The target is the flagellar protein FlgN, from the Terrabacteria group.

Target sequence: MHMGSTAGQLRQILERELAIHRELLRLARSRHLLLKQGRFDEAADLAVLEAAYIVTLRELEARRRQLRHKTSTTVPDVATFTRQIATLVRGLGAVERANRTLWSERVLAPALAAIASASTSQAQARLN

Starting binder: MSSSSSSSSFSSRRALFALLLEESVRKQLAVLFENFFSEASDDVDDDDKEENRSIIKEWASLP

Here is the predicted structure of the unmutated complex.
Amino acid sequence: MHMGSTAGQLRQILERELAIHRELLRLARSRHLLLKQGRFDEAADLAVLEAAYIVTLRELEARRRQLRHKTSTTVPDVATFTRQIATLVRGLGAVERANRTLWSERVLAPALAAIASASTSQAQARLN
Amino acid sequence: MSSSSSSSSFSSRRALFALLLEESVRKQLAVLFENFFSEASDDVDDDDKEENRSIIKEWASLP
Repeated sequence: MHMGSTAGQLRQILERELAIHRELLRLARSRHLLLKQGRFDEAADLAVLEAAYIVTLRELEARRRQLRHKTSTTVPDVATFTRQIATLVRGLGAVERANRTLWSERVLAPALAAIASASTSQAQARLN
Repeated sequence: MSSSSSSSSFSSRRALFALLLEESVRKQLAVLFENFFSEASDDVDDDDKEENRSIIKEWASLP
């Protein structure tokens, strides 16, 4: 039977969450390319956009949770939305793992090595 | 727009900011995804539940 306006609102929220997960994956893939090119400042700018999408996702999830408490009606397509989001989250995880590896190899490890070398030189100078 | 500058004169401060931001983004996403799949568990079958748990474990293992 046709569901009421609350079920329609829940569906609309899931559609918006799905769209945001697609954007997060697109941004993560863009950050991957920038990191491969050594364009670290540009990759950081995209992470700011990801943070903004996270705020929106948190708000949508809270709204969906509140509406769910007010109704016993289930949305007929929830399993489909959940599977689509799961596919995107799995893809996002793979890309973010690759991005972390690039960051560690190209930025973090060299910075730590440089710090360790400077600290050793300073310690020797002080002992002399 | 292309940026060819490595920003080497300012990049260590920006690199630290980017690292902290990316770590915060990752941790917040892990919480969001765990909450989403936990709340969806009553609406999906057992195969989906197992797949979703696998996804959450992979996110928790990210360095």

All structures and binding outcomes here come from computation, and none has been measured.

What does changing the binder's methionine 1 to leucine and isoleucine 55 to threonine do to the interaction? It is predicted to loosen greatly relative to the parent, the best design so far, which stays in place. Neither residue at position 1 makes steady contact. Ile55, in the binder's second helix, rests against the target's Ala86, Val89 and Arg90, while threonine keeps only Arg90. A smaller, polar side chain probably covers this greasy patch poorly, though the two changes are not separated.

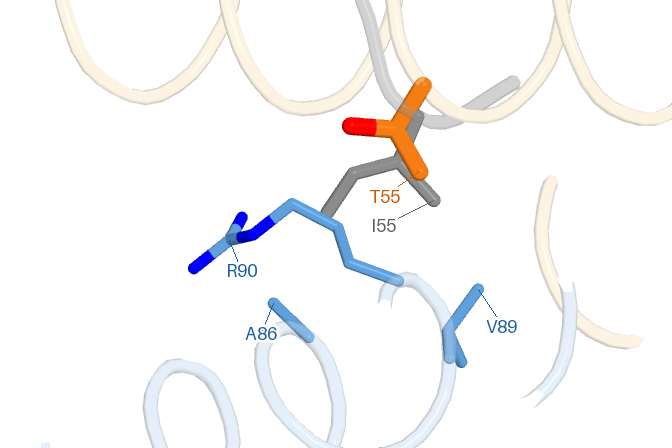
Isoleucine 55 to threonine beside Ala86, Val89 and Arg90, with the old side chain gray, the new one orange and target residues blue. The close-ups each come from a single predicted structure, whose polar contacts are dashed; the text counts only contacts that most of the models share.

If phenylalanine 36 became aspartate, would the binder lose grip? Yes, its predicted grip weakens sharply. Phe36, in the first helix, lies against the target's Arg64, Thr82 and Ile85. The aspartate variant cannot be placed reliably, so its contacts are unknown, but trading a broad nonpolar ring for a small charge plausibly removes an anchor.

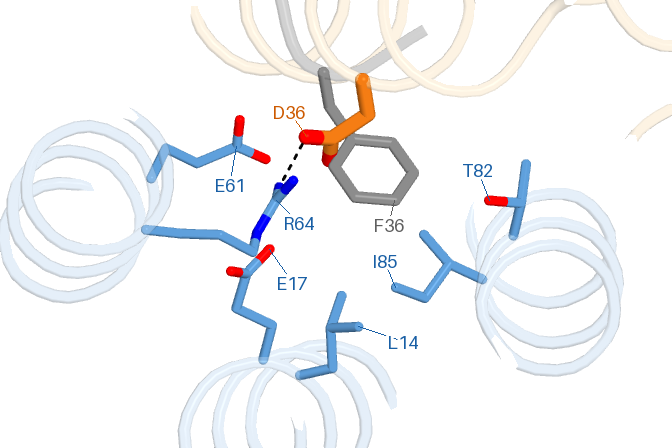
Phenylalanine 36 to aspartate, with the target's Arg64, Thr82 and Ile85.

Is a variant with leucine 32 to phenylalanine and aspartate 45 to glutamine better, worse or the same as the parent? Worse, by prediction. Leu32, in the first helix, meets the target's Ile54, Leu57 and Arg58; the ring touches Leu57 and Glu61 instead. In the binder's connecting loop, position 45 loses a faint contact with the target's Arg83. The ring may be too bulky, but either change could be responsible.

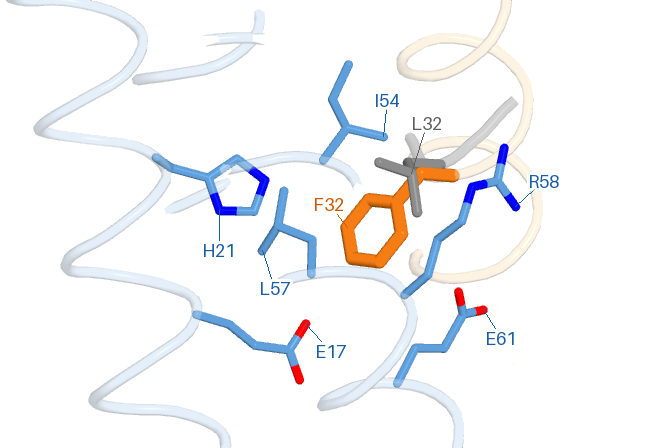
Leucine 32 to phenylalanine, with the target's Ile54, Leu57, Arg58 and Glu61.

How do glutamine 28 to glutamate and aspartate 45 to serine affect the bound state? Its modelled stability is about the same, so the parent is kept. Position 28, in the first helix, still leans on the target's Ile54, and its hydrogen bond to Arg58 becomes a salt bridge. Ser45 has no steady partner. One polar link to the arginine seems about as useful as the other.

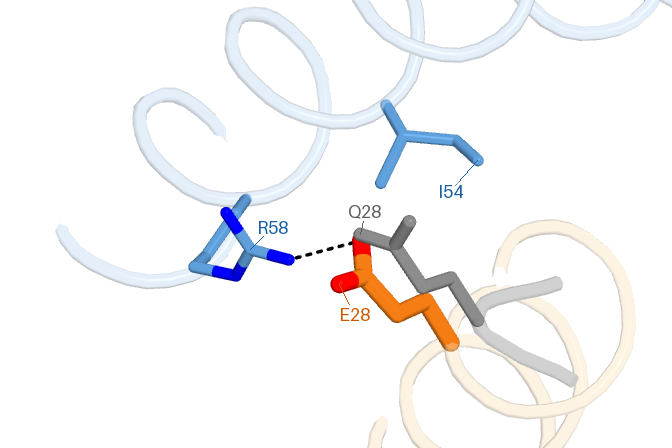
Glutamine 28 to glutamate, with the target's Ile54 and Arg58.

Is binding diminished by phenylalanine 33 to lysine together with proline 63 to glycine? Yes, predicted binding falls steeply. Phe33, in the first helix, contacts the target's His21, Val89 and Leu92. Lysine loses Leu92, although it hydrogen-bonds to His21 and pairs with Glu61. At the binder's tip, glycine only grazes the target's Arg100, where proline rested. Partly burying a charge may be costly, and so may loosening the tail.

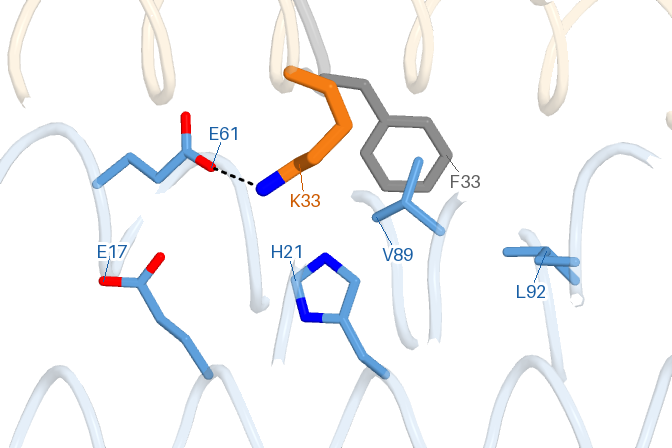
Phenylalanine 33 to lysine, with the target's His21, Glu61, Val89 and Leu92.

What is phenylalanine 33 to leucine likely to do to binding? Likely very little, and the parent stays. Leucine keeps the target's Val89 but no longer reaches His21 or Leu92. The ring thus appears dispensable when its replacement is also hydrophobic.

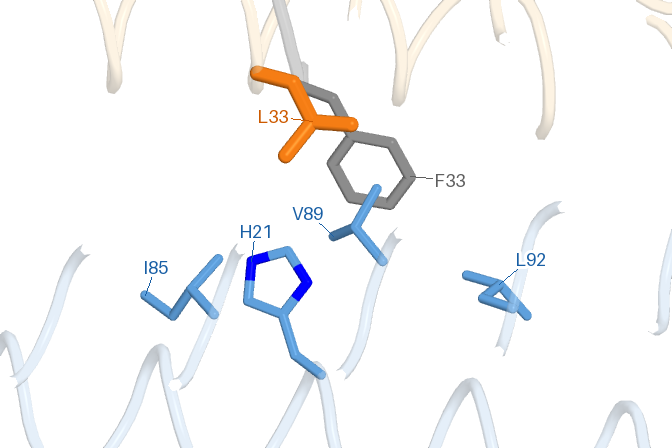
Phenylalanine 33 to leucine, with the target's His21, Val89 and Leu92.

What happens to the interaction with arginine 14 to leucine and aspartate 48 to glutamate? It loosens in the model. Arg14, early in the first helix, forms a salt bridge with the target's Asp41, which uncharged leucine merely brushes. Position 48, in the second helix, keeps its bridge to the target's Arg83. The lost charge pair is a tempting explanation, but this step cannot single it out.

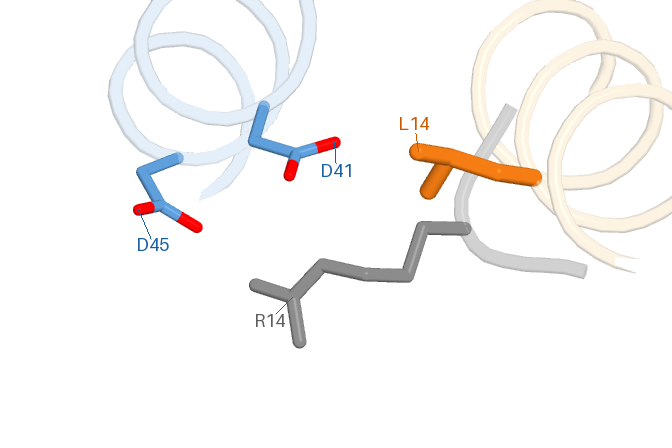
Arginine 14 to leucine, with the target's Asp41 and Asp45.

Would the binder lose grip with glutamate 58 to aspartate? No, the computed grip is about the same, and the change is not kept. Glu58, in the second helix, hardly reaches the target's Arg97, and the aspartate variant makes a backbone hydrogen bond to it. Neither acid seems to contribute much through its side chain.

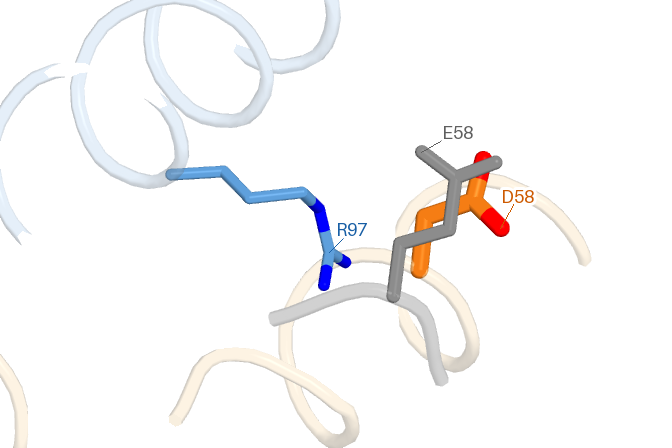
Glutamate 58 to aspartate, with the target's Arg97.

Is aspartate 48 to glutamate, on its own, better, worse or the same? The prediction is worse. The salt bridge to the target's Arg83 survives, but the close packing against it goes, suggesting that the shorter acid fits better. That packing survived when Leu14 was also present, so the contacts explain this only partly. The earlier loss therefore cannot simply be blamed on position 14.

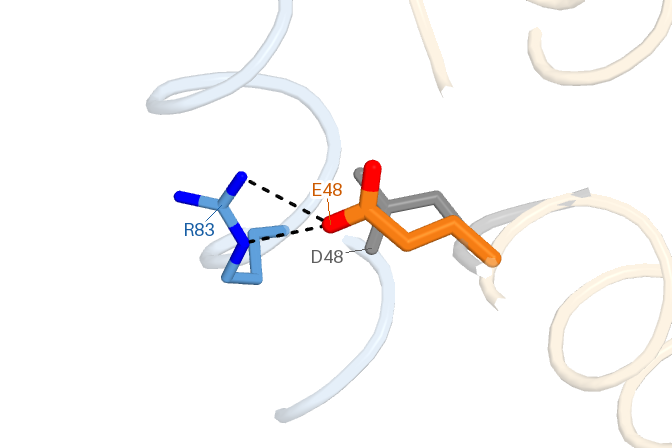
Aspartate 48 to glutamate, with the target's Arg83.

How would you describe the effect of serine 7 to isoleucine and glutamate 58 to phenylalanine on the bound state? It is predicted to be stabilised, and this variant becomes the parent, carrying both changes forward. Position 7, in the binder's opening loop, has no steady contact either way. Phe58 lies across the target's Gly93, Ala94 and Arg97, where glutamate scarcely touched. Small residues leave room for a ring on the helix surface, making this the likelier source of the gain, though it is not tested alone.

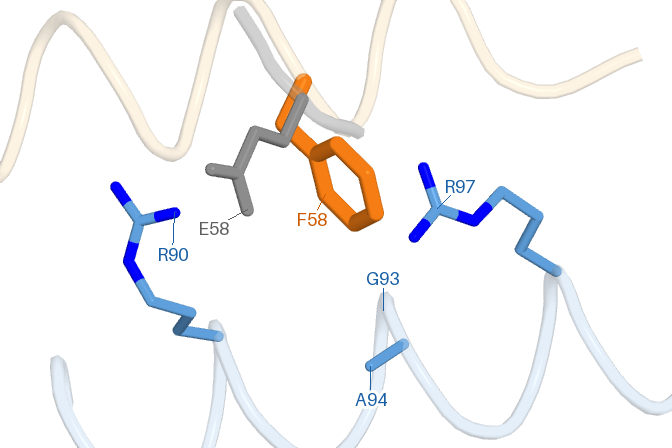
Glutamate 58 to phenylalanine, with the target's Gly93, Ala94 and Arg97.

Does glutamate 22 to phenylalanine diminish binding? Yes, severely, according to the model. Glu22, in the first helix, forms a salt bridge with the target's Arg31 and a hydrogen bond with Trp103, despite sitting near the like-charged Glu96. Phenylalanine touches Arg31, Trp103 and Ala47 but can make neither polar link. The added packing apparently cannot repay that loss.

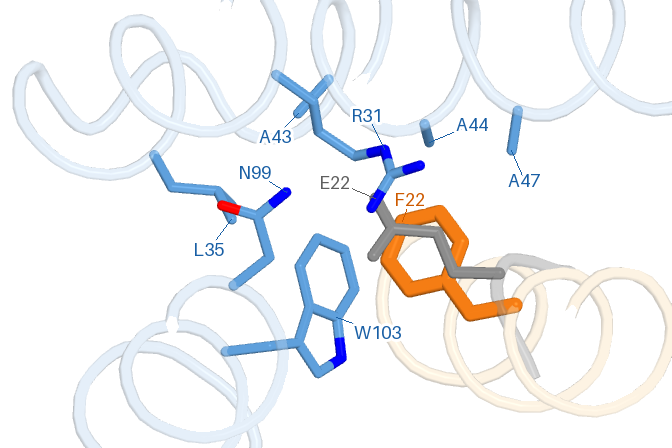
Glutamate 22 to phenylalanine, with the target's Arg31, Ala47 and Trp103.

What is leucine 62 to isoleucine likely to do? It is likely to enhance binding, and the change joins the parent. In the binder's closing loop, Leu62 touches only the target's Arg97, whereas isoleucine also reaches Gly93 and Arg100. Nearby, the binder's Trp59 gains contact with the target's Glu96. Branching closer to the backbone probably seats the tail more snugly.

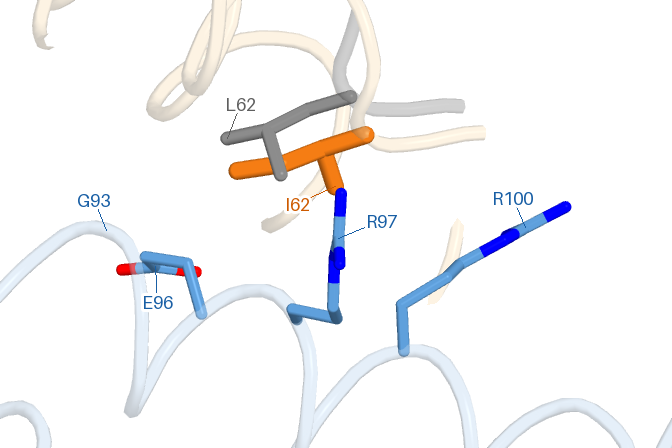
Leucine 62 to isoleucine, with the target's Gly93, Arg97 and Arg100.

What does glutamate 22 to phenylalanine do to the interaction in this new parent? The modelled interaction again loosens greatly. The polar links to the target's Arg31 and Trp103 vanish, and the binder's Ala15 and Leu16 slip off the target's Val107. The glutamate may help position this whole end of the helix.

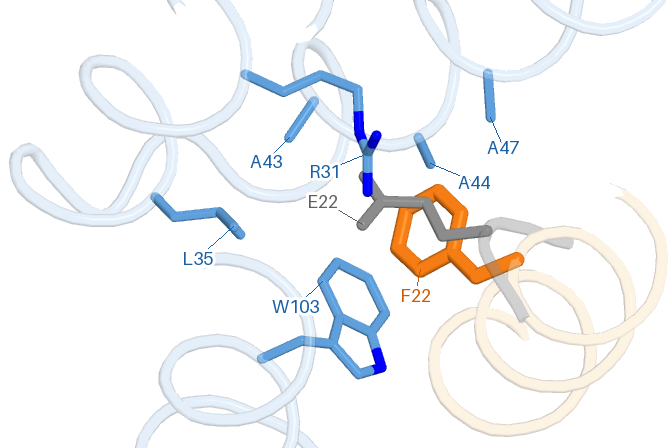
Glutamate 22 to phenylalanine, with the target's Arg31, Ala43, Ala47 and Trp103.

If serine 9 became glycine and glutamate 39 became aspartate, would the grip weaken? No, it is expected to stay about level, and neither change is kept. Position 9, in the opening loop, has no steady partner before or after. Glu39, in the first helix, pairs with the target's Arg65. Aspartate adds a bridge to Arg64 but also comes near the target's Glu61, so attraction and repulsion may cancel.

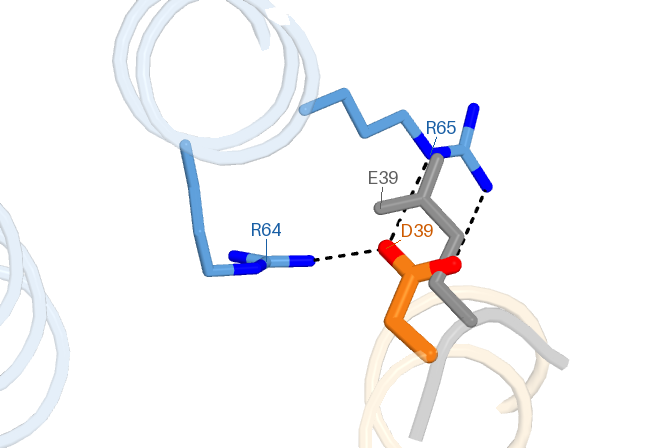
Glutamate 39 to aspartate, with the target's Arg64 and Arg65.

How does isoleucine 55 to alanine compare with the parent? It is predicted to bind worse. Alanine only skims the target's Ala86, Val89 and Arg90, all of which isoleucine presses against. Taken with the threonine variant, this suggests that the site needs nonpolar bulk.

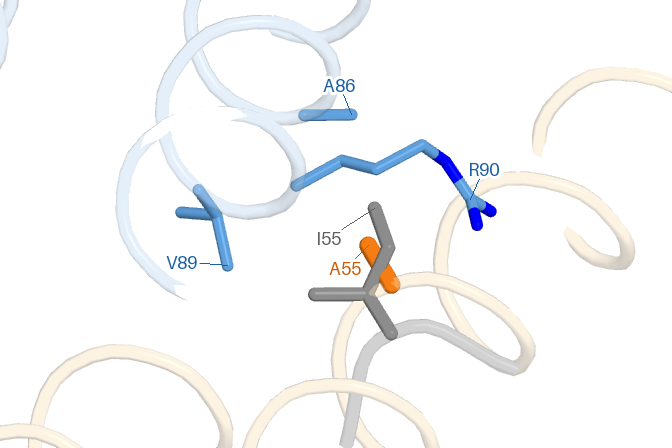
Isoleucine 55 to alanine, with the target's Ala86, Val89 and Arg90.

What is the impact of glutamate 39 to aspartate alone on the bound state? The computed stability is essentially unaltered, and the parent stands. Aspartate again bridges the target's Arg64 and Arg65 while approaching Glu61. Either acid seems to serve here.

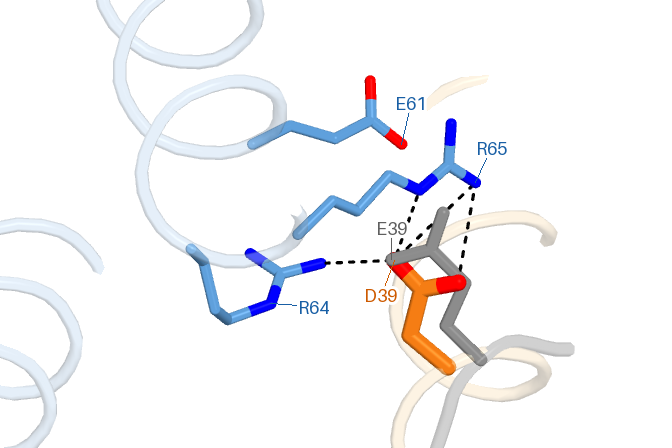
Glutamate 39 to aspartate, with the target's Glu61, Arg64 and Arg65.

Is binding diminished with serine 8 to glycine and glutamate 22 to phenylalanine? Yes, the predicted loss is large. Ser8, in the opening loop, has no steady contact to lose. The variant's placement is too uncertain to read contacts from, but the result matches the earlier removals of Glu22 and its links to the target's Arg31 and Trp103.

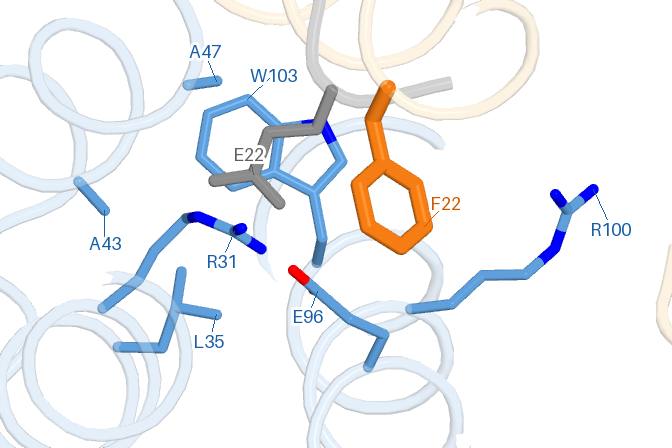
Glutamate 22 to phenylalanine, with the target's Arg31, Glu96 and Trp103.

What are asparagine 35 to serine and glutamate 39 to aspartate likely to do together? They are likely to diminish binding. Asn35, in the first helix, has no steady contact, while serine hydrogen-bonds to the target's Arg65, and Asp39 bridges Arg64 and Arg65. Farther off, the binder's Glu22 loses its hydrogen bond to the target's Trp103. Since Asp39 alone is neutral, suspicion falls on the serine or the combination. The local contacts do not explain the loss, though serine's weaker preference for helices might.

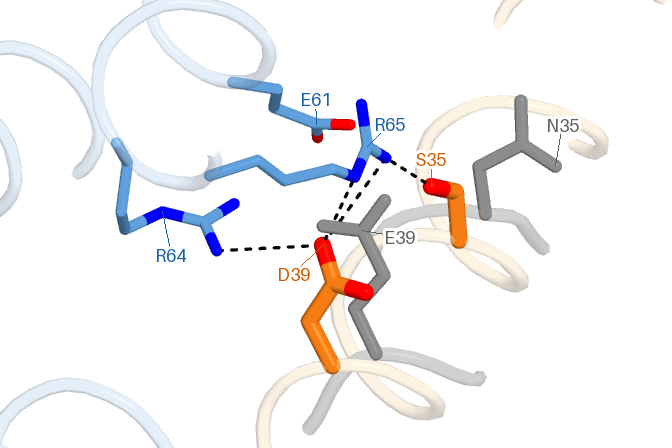
Asparagine 35 to serine and glutamate 39 to aspartate, with the target's Glu61, Arg64 and Arg65.

The best design overall carries serine 7 to isoleucine, glutamate 58 to phenylalanine and leucine 62 to isoleucine. It is predicted to bind far better than the starting binder, with a confidently modelled interface.

Final binder: MSSSSSISSFSSRRALFALLLEESVRKQLAVLFENFFSEASDDVDDDDKEENRSIIKFWASIP

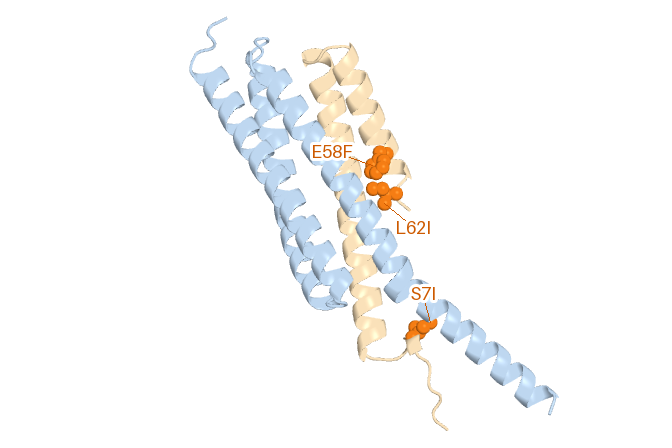
The whole final complex, with the target pale blue, the binder pale orange and the side chains that differ from the start as orange spheres.

The predictions favor a binder that lays nonpolar side chains along the target's helix from Thr82 to Arg100. That means a large hydrophobic residue at binder position 36 against Thr82 and Ile85, phenylalanine or leucine at 33 against Val89, and isoleucine at 55 over Ala86, Val89 and Arg90. Farther along, they favor isoleucine at 62 and probably phenylalanine at 58, covering the surface around Gly93 and Arg97. The binder's Phe37 and Trp59 also sit on this helix, but are never varied.

Around that core, the predictions favor acids facing the target's arginines: above all glutamate at binder position 22 for Arg31 and Trp103, then aspartate at 48 for Arg83, and either acid at 39 for Arg65. Keeping the binder's Arg14, Leu32 and Asn35 is prudent, although each is changed only alongside another residue. The predictions argue against putting charge into the hydrophobic core, shrinking Ile55, lengthening Asp48 or replacing Glu22 with a ring, and they give no reason to expect that an extra salt bridge will by itself strengthen binding.